Side-chain swaps in a minibinder against Darcynin

The target is Darcynin from Mesoterricola, or possibly one domain of it: MKYMVVMTMKFSSAWLAMPREQRNRFNETRLGPILGRYQERVRLRFFDAEAFRADVSDFVLFEFEDPKDYYFLMEELRDTELFTQDWITVKDLFLGIEGGYREFEKEMQHE

The starting binder is a helical miniprotein of 83 residues: SDPERAAAFRAIYRAFEDFLERNGFRPEAIERLAIAATLMYVDELRRRGRDELDSSLASIEAFGERFIELLRILGQLDRYRPN

Computed backbone of the complex, before any changes:
Amino acid sequence: MKYMVVMTMKFSSAWLAMPREQRNRFNETRLGPILGRYQERVRLRFFDAEAFRADVSDFVLFEFEDPKDYYFLMEELRDTELFTQDWITVKDLFLGIEGGYREFEKEMQHE
Amino acid sequence: SDPERAAAFRAIYRAFEDFLERNGFRPEAIERLAIAATLMYVDELRRRGRDELDSSLASIEAFGERFIELLRILGQLDRYRPN
Repeated sequence: MKYMVVMTMKFSSAWLAMPREQRNRFNETRLGPILGRYQERVRLRFFDAEAFRADVSDFVLFEFEDPKDYYFLMEELRDTELFTQDWITVKDLFLGIEGGYREFEKEMQHE
Repeated sequence: SDPERAAAFRAIYRAFEDFLERNGFRPEAIERLAIAATLMYVDELRRRGRDELDSSLASIEAFGERFIELLRILGQLDRYRPN
């Protein structure tokens, strides 16, 4: 079964005030290695949203087949400065099960 | 044995409804959460190579605790369980 988490977020003024080189270094040396360890278990897609929603700068899609992989990835991400220093504010975070209602109806039937 | 599988699936669904009620979840959310928990539980059994459904209360409650933790890390637990 395939799952999707949607995370909407806003980058803080603290993050935006950092020099671009420092932000790039964080992405390459801290965030990148974490995402790389999960790249075959959790697929991430990043979307710029600021032009279309004033209180959201970006949203991220997390696609996975085993919810434990998402759980462990998020535990590692929460330990980074993105969360411990409030460089992002998570606006919403929700999970979906692709085709879940249809699968539930099929399983509830005895045929 | 499709009728037997369907009966086991319904039993698991009802057990998750009971589990969520005992854990103080809002009545209006129980059906949707029980549906999700049941689907994810059955999917986990399939991933472990188990085609036969396990309706034991212990297995359901163990998964239910992990499901509650998932809701917590998603920031959704307070919306469904006041306190």

The site includes two target helices, one carrying Pro67, Lys68, Tyr70 and Tyr71, the other Phe104, Glu107 and Met108, along with strand residues such as Tyr3, Leu95 and Ile97. The binder's first helix lies against the Phe104 helix, its second reaches from there to the target's Met1 and Asp66, and its third sits by Tyr70 and Tyr71. All structures and binding effects described here are computed predictions, not laboratory measurements. Each design is made from the baseline, the best design so far, and compared with it.

The first design swaps binder Pro3 to Ala, and predicted binding is unchanged. Either residue, at the start of the first helix, only grazes target His110. Farther away, the binder's third helix loses contacts with target Val5, Tyr70 and Arg78 at no evident cost. The starting sequence remains the baseline.

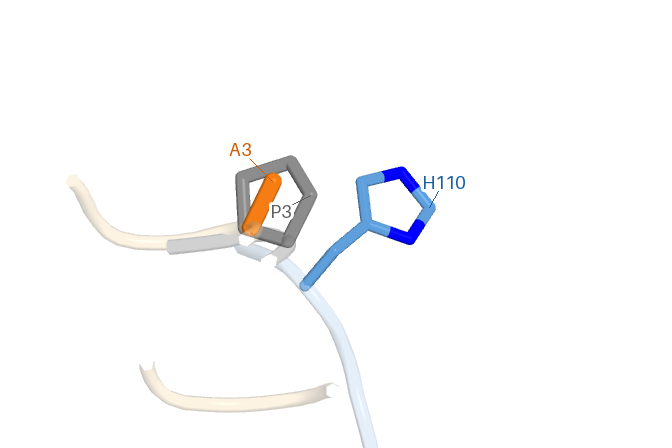
Binder Pro3 to Ala near target His110, with the old side chain gray, the new one orange and target residues blue. The close-ups each come from a single predicted structure, whose polar contacts are dashed; the discussion ignores those that don't recur across predictions.

Swapping binder Ile68 to Val gives a design that ranks about the same. Neither side chain makes lasting contact with the target from this third-helix position, which may be why removing a carbon matters so little.

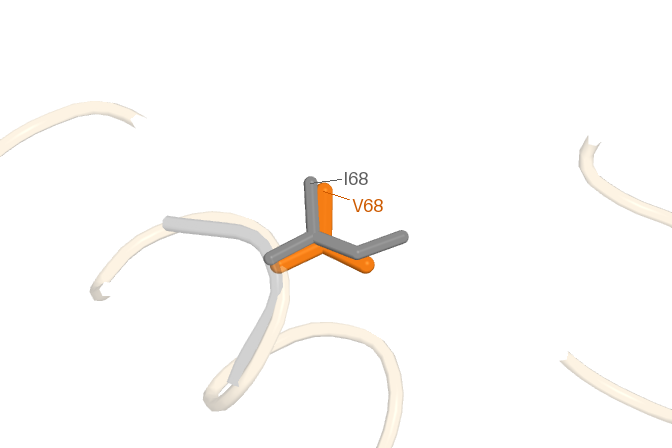
Binder Ile68 to Val, with no target residue close enough to draw.

With binder Asp43 to Asn and Arg46 to Leu, both in the second helix, predicted affinity falls sharply. Asp43 rests against target Met1 and hydrogen-bonds to its backbone and to target Tyr3. Asn keeps the Tyr3 bond but exchanges the Met1 bond for one to the backbone of target Glu65, while binder Arg47 shifts from that backbone to a salt bridge with Glu65. Leu46 loses the arginine's faint touch on Met1. A negative charge may well suit the start of the target chain better than a neutral amide, but this pair cannot separate the two swaps.

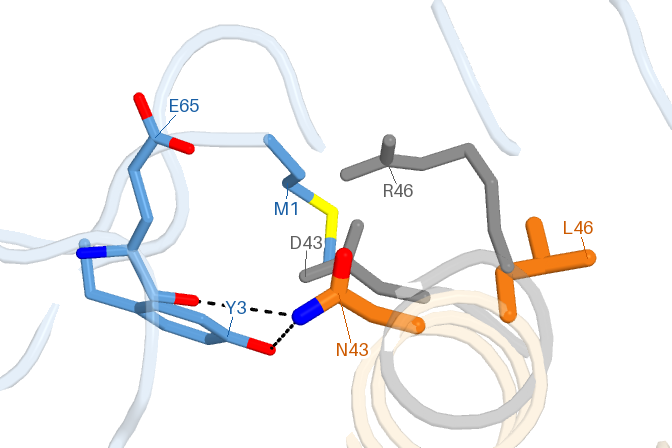
Binder Asp43 to Asn and Arg46 to Leu, with target Met1, Tyr3 and Glu65.

Next come binder Asp2 to Glu and Tyr13 to Glu, and the modelled interaction gets weaker. Position 2 brushes target His110 as before. Tyr13, however, lay against target Phe104, and Glu13 finds no steady partner; binder Ala6 also loses its contact with His110. Replacing an aromatic ring with a charge beside a hydrophobic residue is the likelier cause, though neither swap is tested alone.

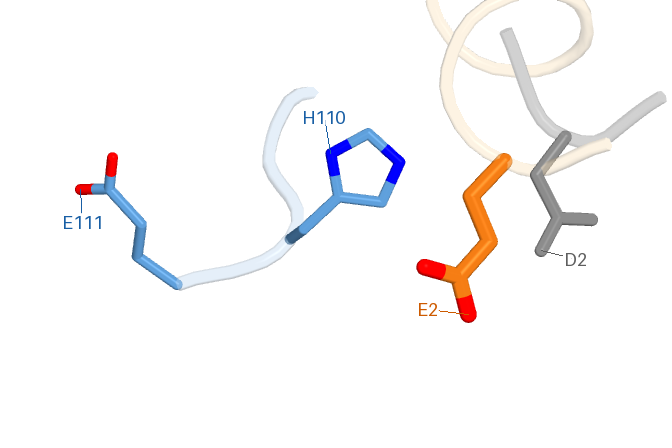
Binder Asp2 to Glu, with target His110 and Glu111.

Binder Asp43 to Val, on its own, ranks far lower. The binder can no longer be placed reliably on the target, so there are no new contacts to read. Valine's side chain cannot form the hydrogen bonds that aspartate makes to target Met1 and Tyr3. Together with the Asn design, this suggests that the spot calls specifically for a carboxylate.

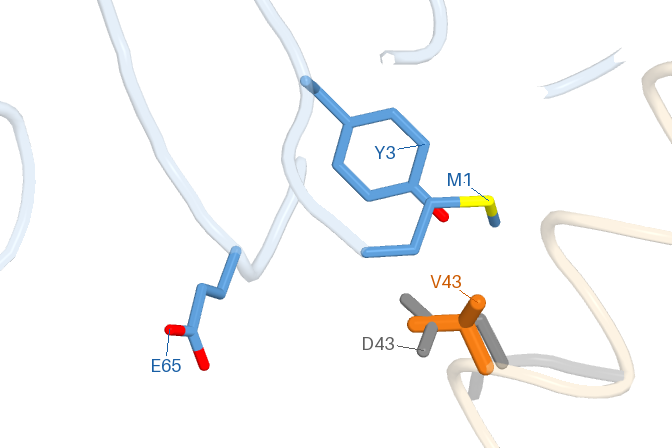
Binder Asp43 to Val, with target Met1, Tyr3 and Glu65.

When the swap is binder Ile35 to Arg, predicted binding is improved. The isoleucine, in the second helix, leans on target Phe104. Arginine keeps that contact, extends to target Tyr101 and forms a salt bridge with target Glu105. Its long aliphatic stem seems to do the old hydrophobic job while its charged tip reaches an acid that isoleucine could not use. This design becomes the baseline.

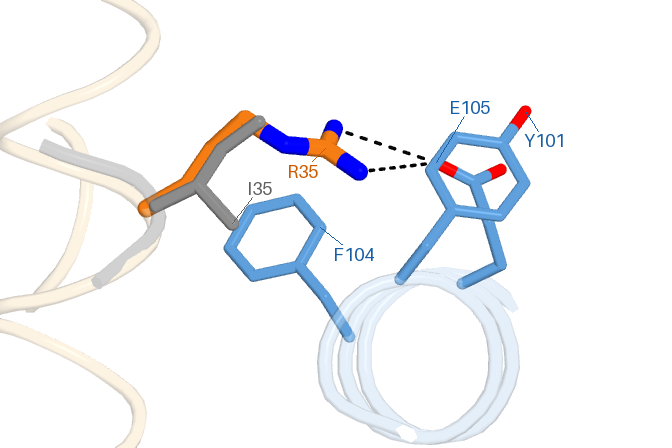
Binder Ile35 to Arg, with target Tyr101, Phe104 and Glu105.

The next design swaps binder Ile73 to Gln, and predicted affinity rises. From the third helix, isoleucine touches target Tyr71. Glutamine holds on to it, adds contact with target Met74, and hydrogen-bonds to the Tyr71 backbone and to target Glu75. The gain probably comes from satisfying polar groups on this helix without giving up the existing fit. Gln73 joins Arg35 in the baseline.

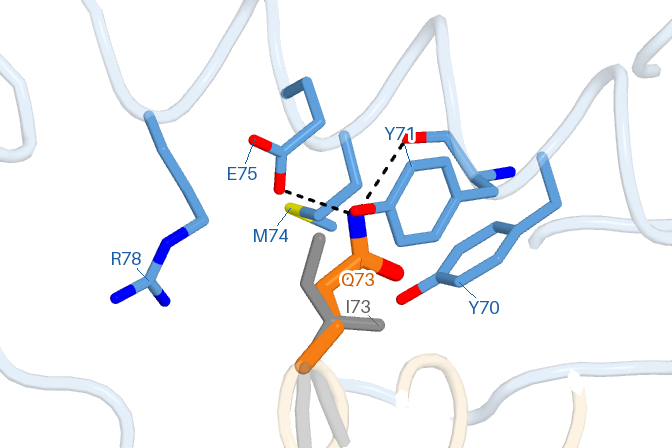
Binder Ile73 to Gln, with target Tyr70, Tyr71, Met74, Glu75 and Arg78.

Binder Asp2 to Asn leaves the ranking about where it was. Asp2 sits against target His110 in the current baseline, whereas Asn only skims target Gln109. Neither the charge nor the contact of this loop residue appears to count for much, and the swap is not kept.

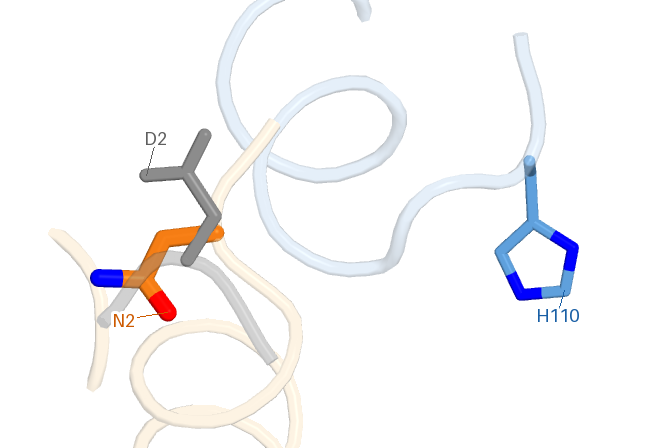
Binder Asp2 to Asn, with target His110.

Pairing binder Pro3 to Ala with Ala6 to Ser leaves predicted binding unchanged. Ala3 loses a marginal contact with target His110. Ser6 stays against His110 and adds hydrogen bonds to its backbone and that of target Glu107. These bring no evident benefit, perhaps because exposed groups bond about as well to water.

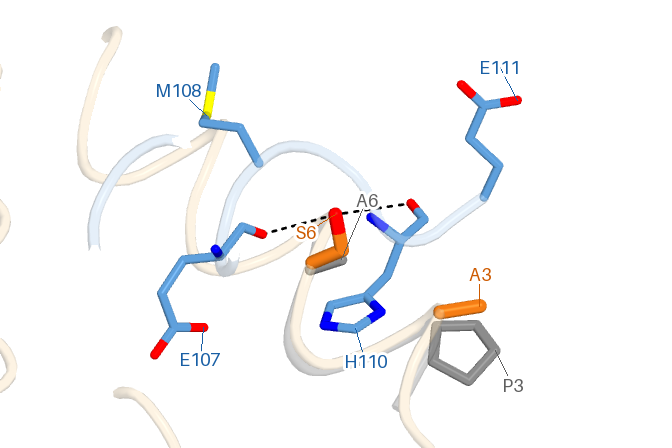
Binder Ala6 to Ser and Pro3 to Ala, with target Glu107, Met108, His110 and Glu111.

With binder Arg46 to His, predicted affinity holds steady. Only the arginine's glancing contact with target Met1 disappears. Since Arg46 seems dispensable, suspicion for the earlier large loss falls more on Asn43 than on Leu46, although leucine itself is never tested alone.

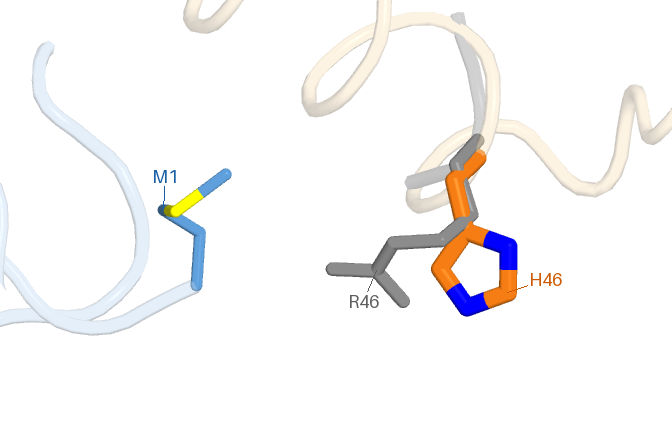
Binder Arg46 to His, with target Met1.

Binder Ala6 to Pro ranks level with the baseline. The residue's contact moves from target His110 to Gln109. Proline often disrupts a helix, but it is more easily accommodated near the beginning of one, which may explain the tolerance here.

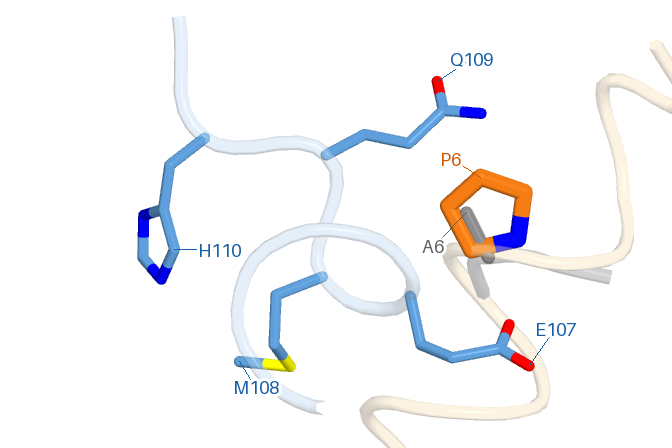
Binder Ala6 to Pro, with target Glu107, Met108, Gln109 and His110.

After binder Leu39 to Val and Val42 to Ser, the modelled interaction is about as strong as before. The shorter Val39 still meets target Met1 and Phe104 but no longer reaches Gly100 or Glu103. Position 42 stays at the fringe of target Glu107. The retained contacts may be the useful ones for this part of the second helix.

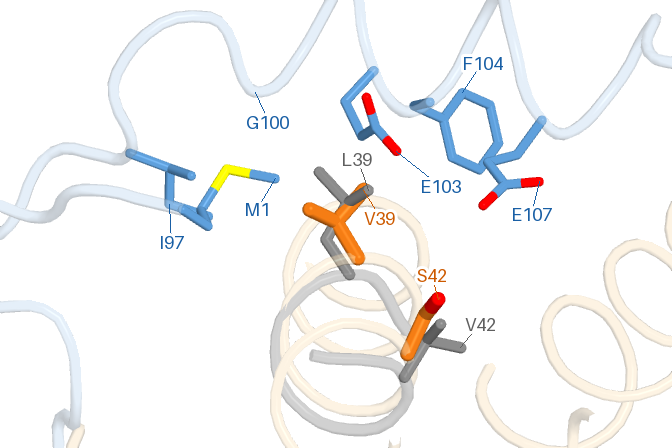
Binder Leu39 to Val and Val42 to Ser, with target Met1, Ile97, Gly100, Glu103, Phe104 and Glu107.

Swapping binder Tyr13 to Val makes no clear difference to predicted binding. Valine still lies against target Phe104, although binder Arg35 loses its contact with target Tyr101. Compare the Glu13 design, which lost the Phe104 contact and ranked lower: position 13 appears to need nonpolar surface, but not necessarily a ring.

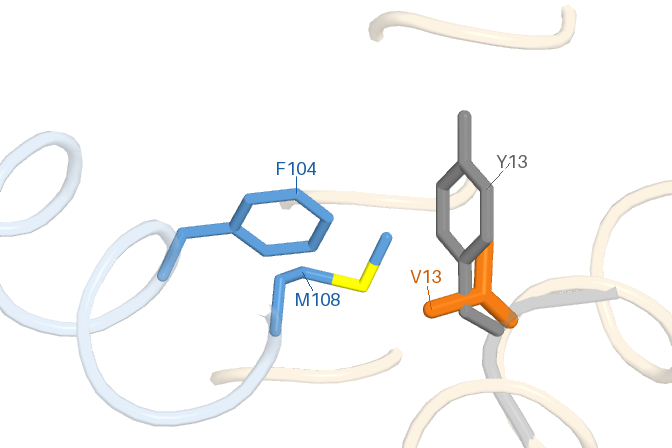
Binder Tyr13 to Val, with target Phe104 and Met108.

For binder Arg66 to Lys, in the third helix, the ranking is essentially the same. Arginine puts a positive charge close to target Lys68, a potentially repulsive arrangement. Lysine avoids that close approach, but it carries the same charge and makes no stable contact of its own. The baseline keeps Arg66.

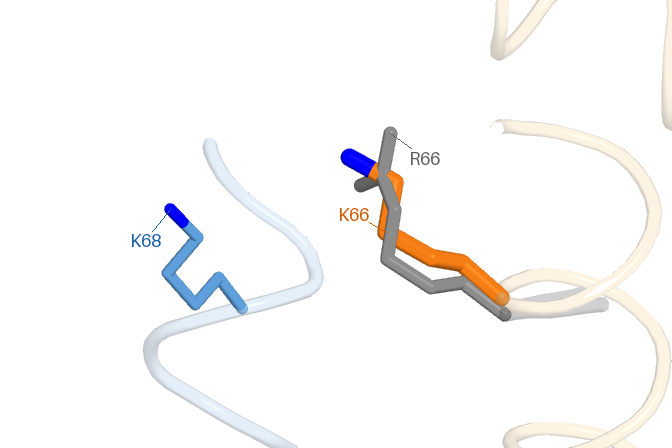
Binder Arg66 to Lys, with target Lys68.

Combining binder Ala36 to His with Leu70 to Arg greatly reduces predicted binding. His36 presses on target Ile97, which alanine hardly reached, and binder Leu39 gains contact there too. Arg70, though, loses the leucine's contact with target Tyr70. Binder Arg35 also parts from target Tyr101 and Glu105, and binder Glu69 loses a hydrogen bond to target Tyr71. A charge in a hydrophobic spot, extra bulk at position 36, or both could be shifting the interface.

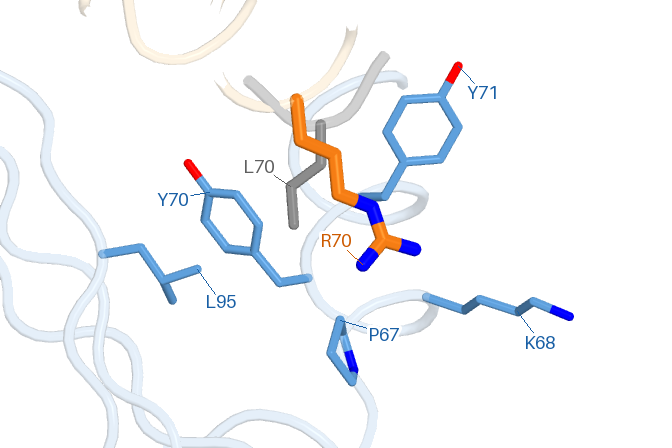
Binder Leu70 to Arg, with target Pro67, Lys68, Tyr70, Tyr71 and Leu95.

Binder Asp2 to Tyr leaves predicted affinity much as it was. The contact with target His110 goes, and the ring settles on nothing else in the target. As with Asn, the result suggests that this position contributes little.

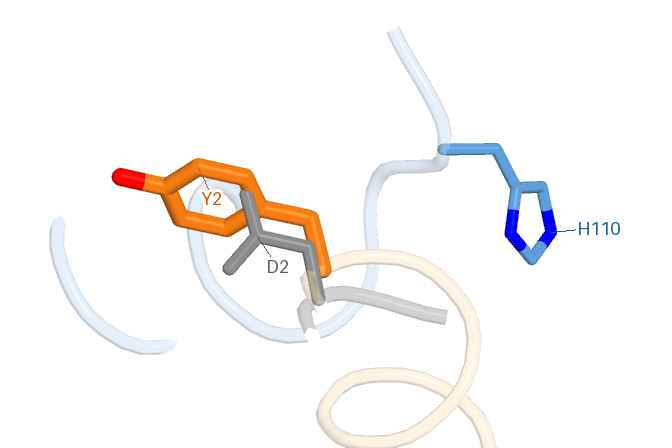
Binder Asp2 to Tyr, with target His110.

A design with binder Pro3 to Ala and Arg5 to Lys ranks alongside the baseline. Ala3 now nestles against target His110, while Lys5 drops the salt bridge that arginine made with target Glu107. Binder Arg46 picks up a salt bridge with that same glutamate, which may compensate. Neither swap is carried forward.

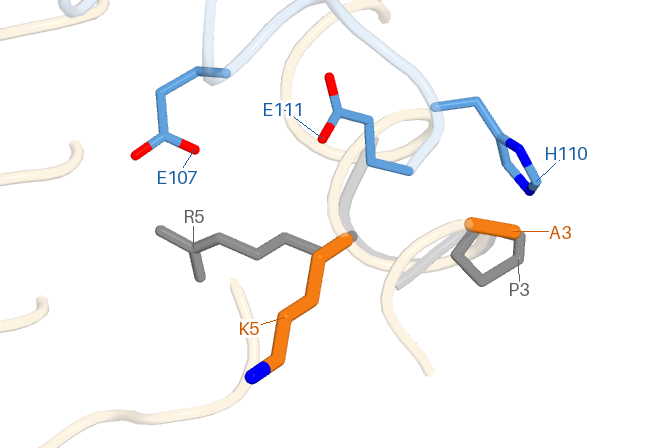
Binder Pro3 to Ala and Arg5 to Lys, with target Glu107, His110 and Glu111.

With binder Arg66 to Phe and Arg72 to Asn, the modelled interaction gets stronger. Phe66 removes the positive charge beside target Lys68 and lays its ring against target Pro67, Lys68 and Tyr71. Binder Glu44 now forms a salt bridge with Lys68. In exchange, binder Glu69 loses its hydrogen bond to Tyr71, and binder Leu74 its contact with target Tyr70. Position 72 has no steady target partner before or after, so the contacts point to Phe66, but no design isolates it. Both swaps are kept.

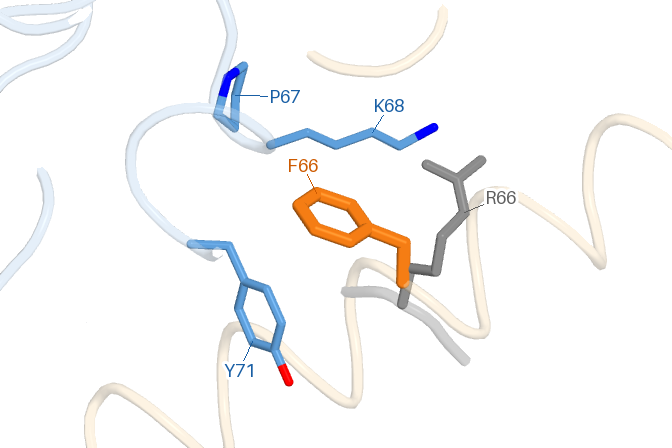
Binder Arg66 to Phe, with target Pro67, Lys68 and Tyr71.

That design is the best overall, carrying Ile35 to Arg, Arg66 to Phe, Arg72 to Asn and Ile73 to Gln. It ranks far higher than the start, and its interface is predicted with confidence.

Its sequence is: SDPERAAAFRAIYRAFEDFLERNGFRPEAIERLARAATLMYVDELRRRGRDELDSSLASIEAFGEFFIELLNQLGQLDRYRPN

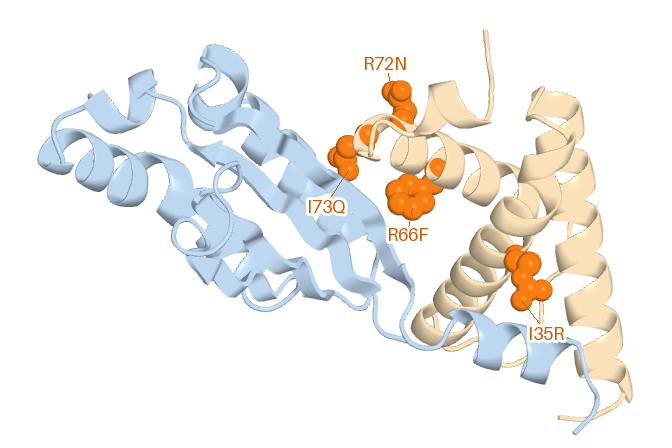
The whole final complex, with the target pale blue, the binder pale orange and the side chains that differ from the start as orange spheres.

Against this target, the predictions favor a precise polar anchor amid broad hydrophobic contact. The anchor is binder Asp43, bonded to target Met1 and Tyr3, with binder Arg47 pairing with target Asp66 nearby. Binder Phe9, Tyr13 and Leu39 cover target Phe104, and valine is tolerated at 13 or 39. Binder Met40, Leu70 and Leu74 cover the target's strand residues and Tyr70. Of these, Phe9, Met40, Arg47 and Leu74 are never swapped, so their roles rest on modelled contacts alone.

Around that core, the predictions favor long side chains that both lie against the target and reach a polar partner: arginine at binder position 35 for target Glu105, and glutamine at 73 for target Tyr71 and Glu75. At 66 they appear to prefer an aromatic ring to a positive charge beside target Lys68, with the caveat that Asn72 comes along with it. Swaps at binder positions 2, 3, 5, 6, 42, 46 and 68 offer no predicted gain. The clearest thing to avoid is replacing Asp43. The paired swaps also argue, less directly, against a charge at binder position 13 or 70 and against extra bulk at 36.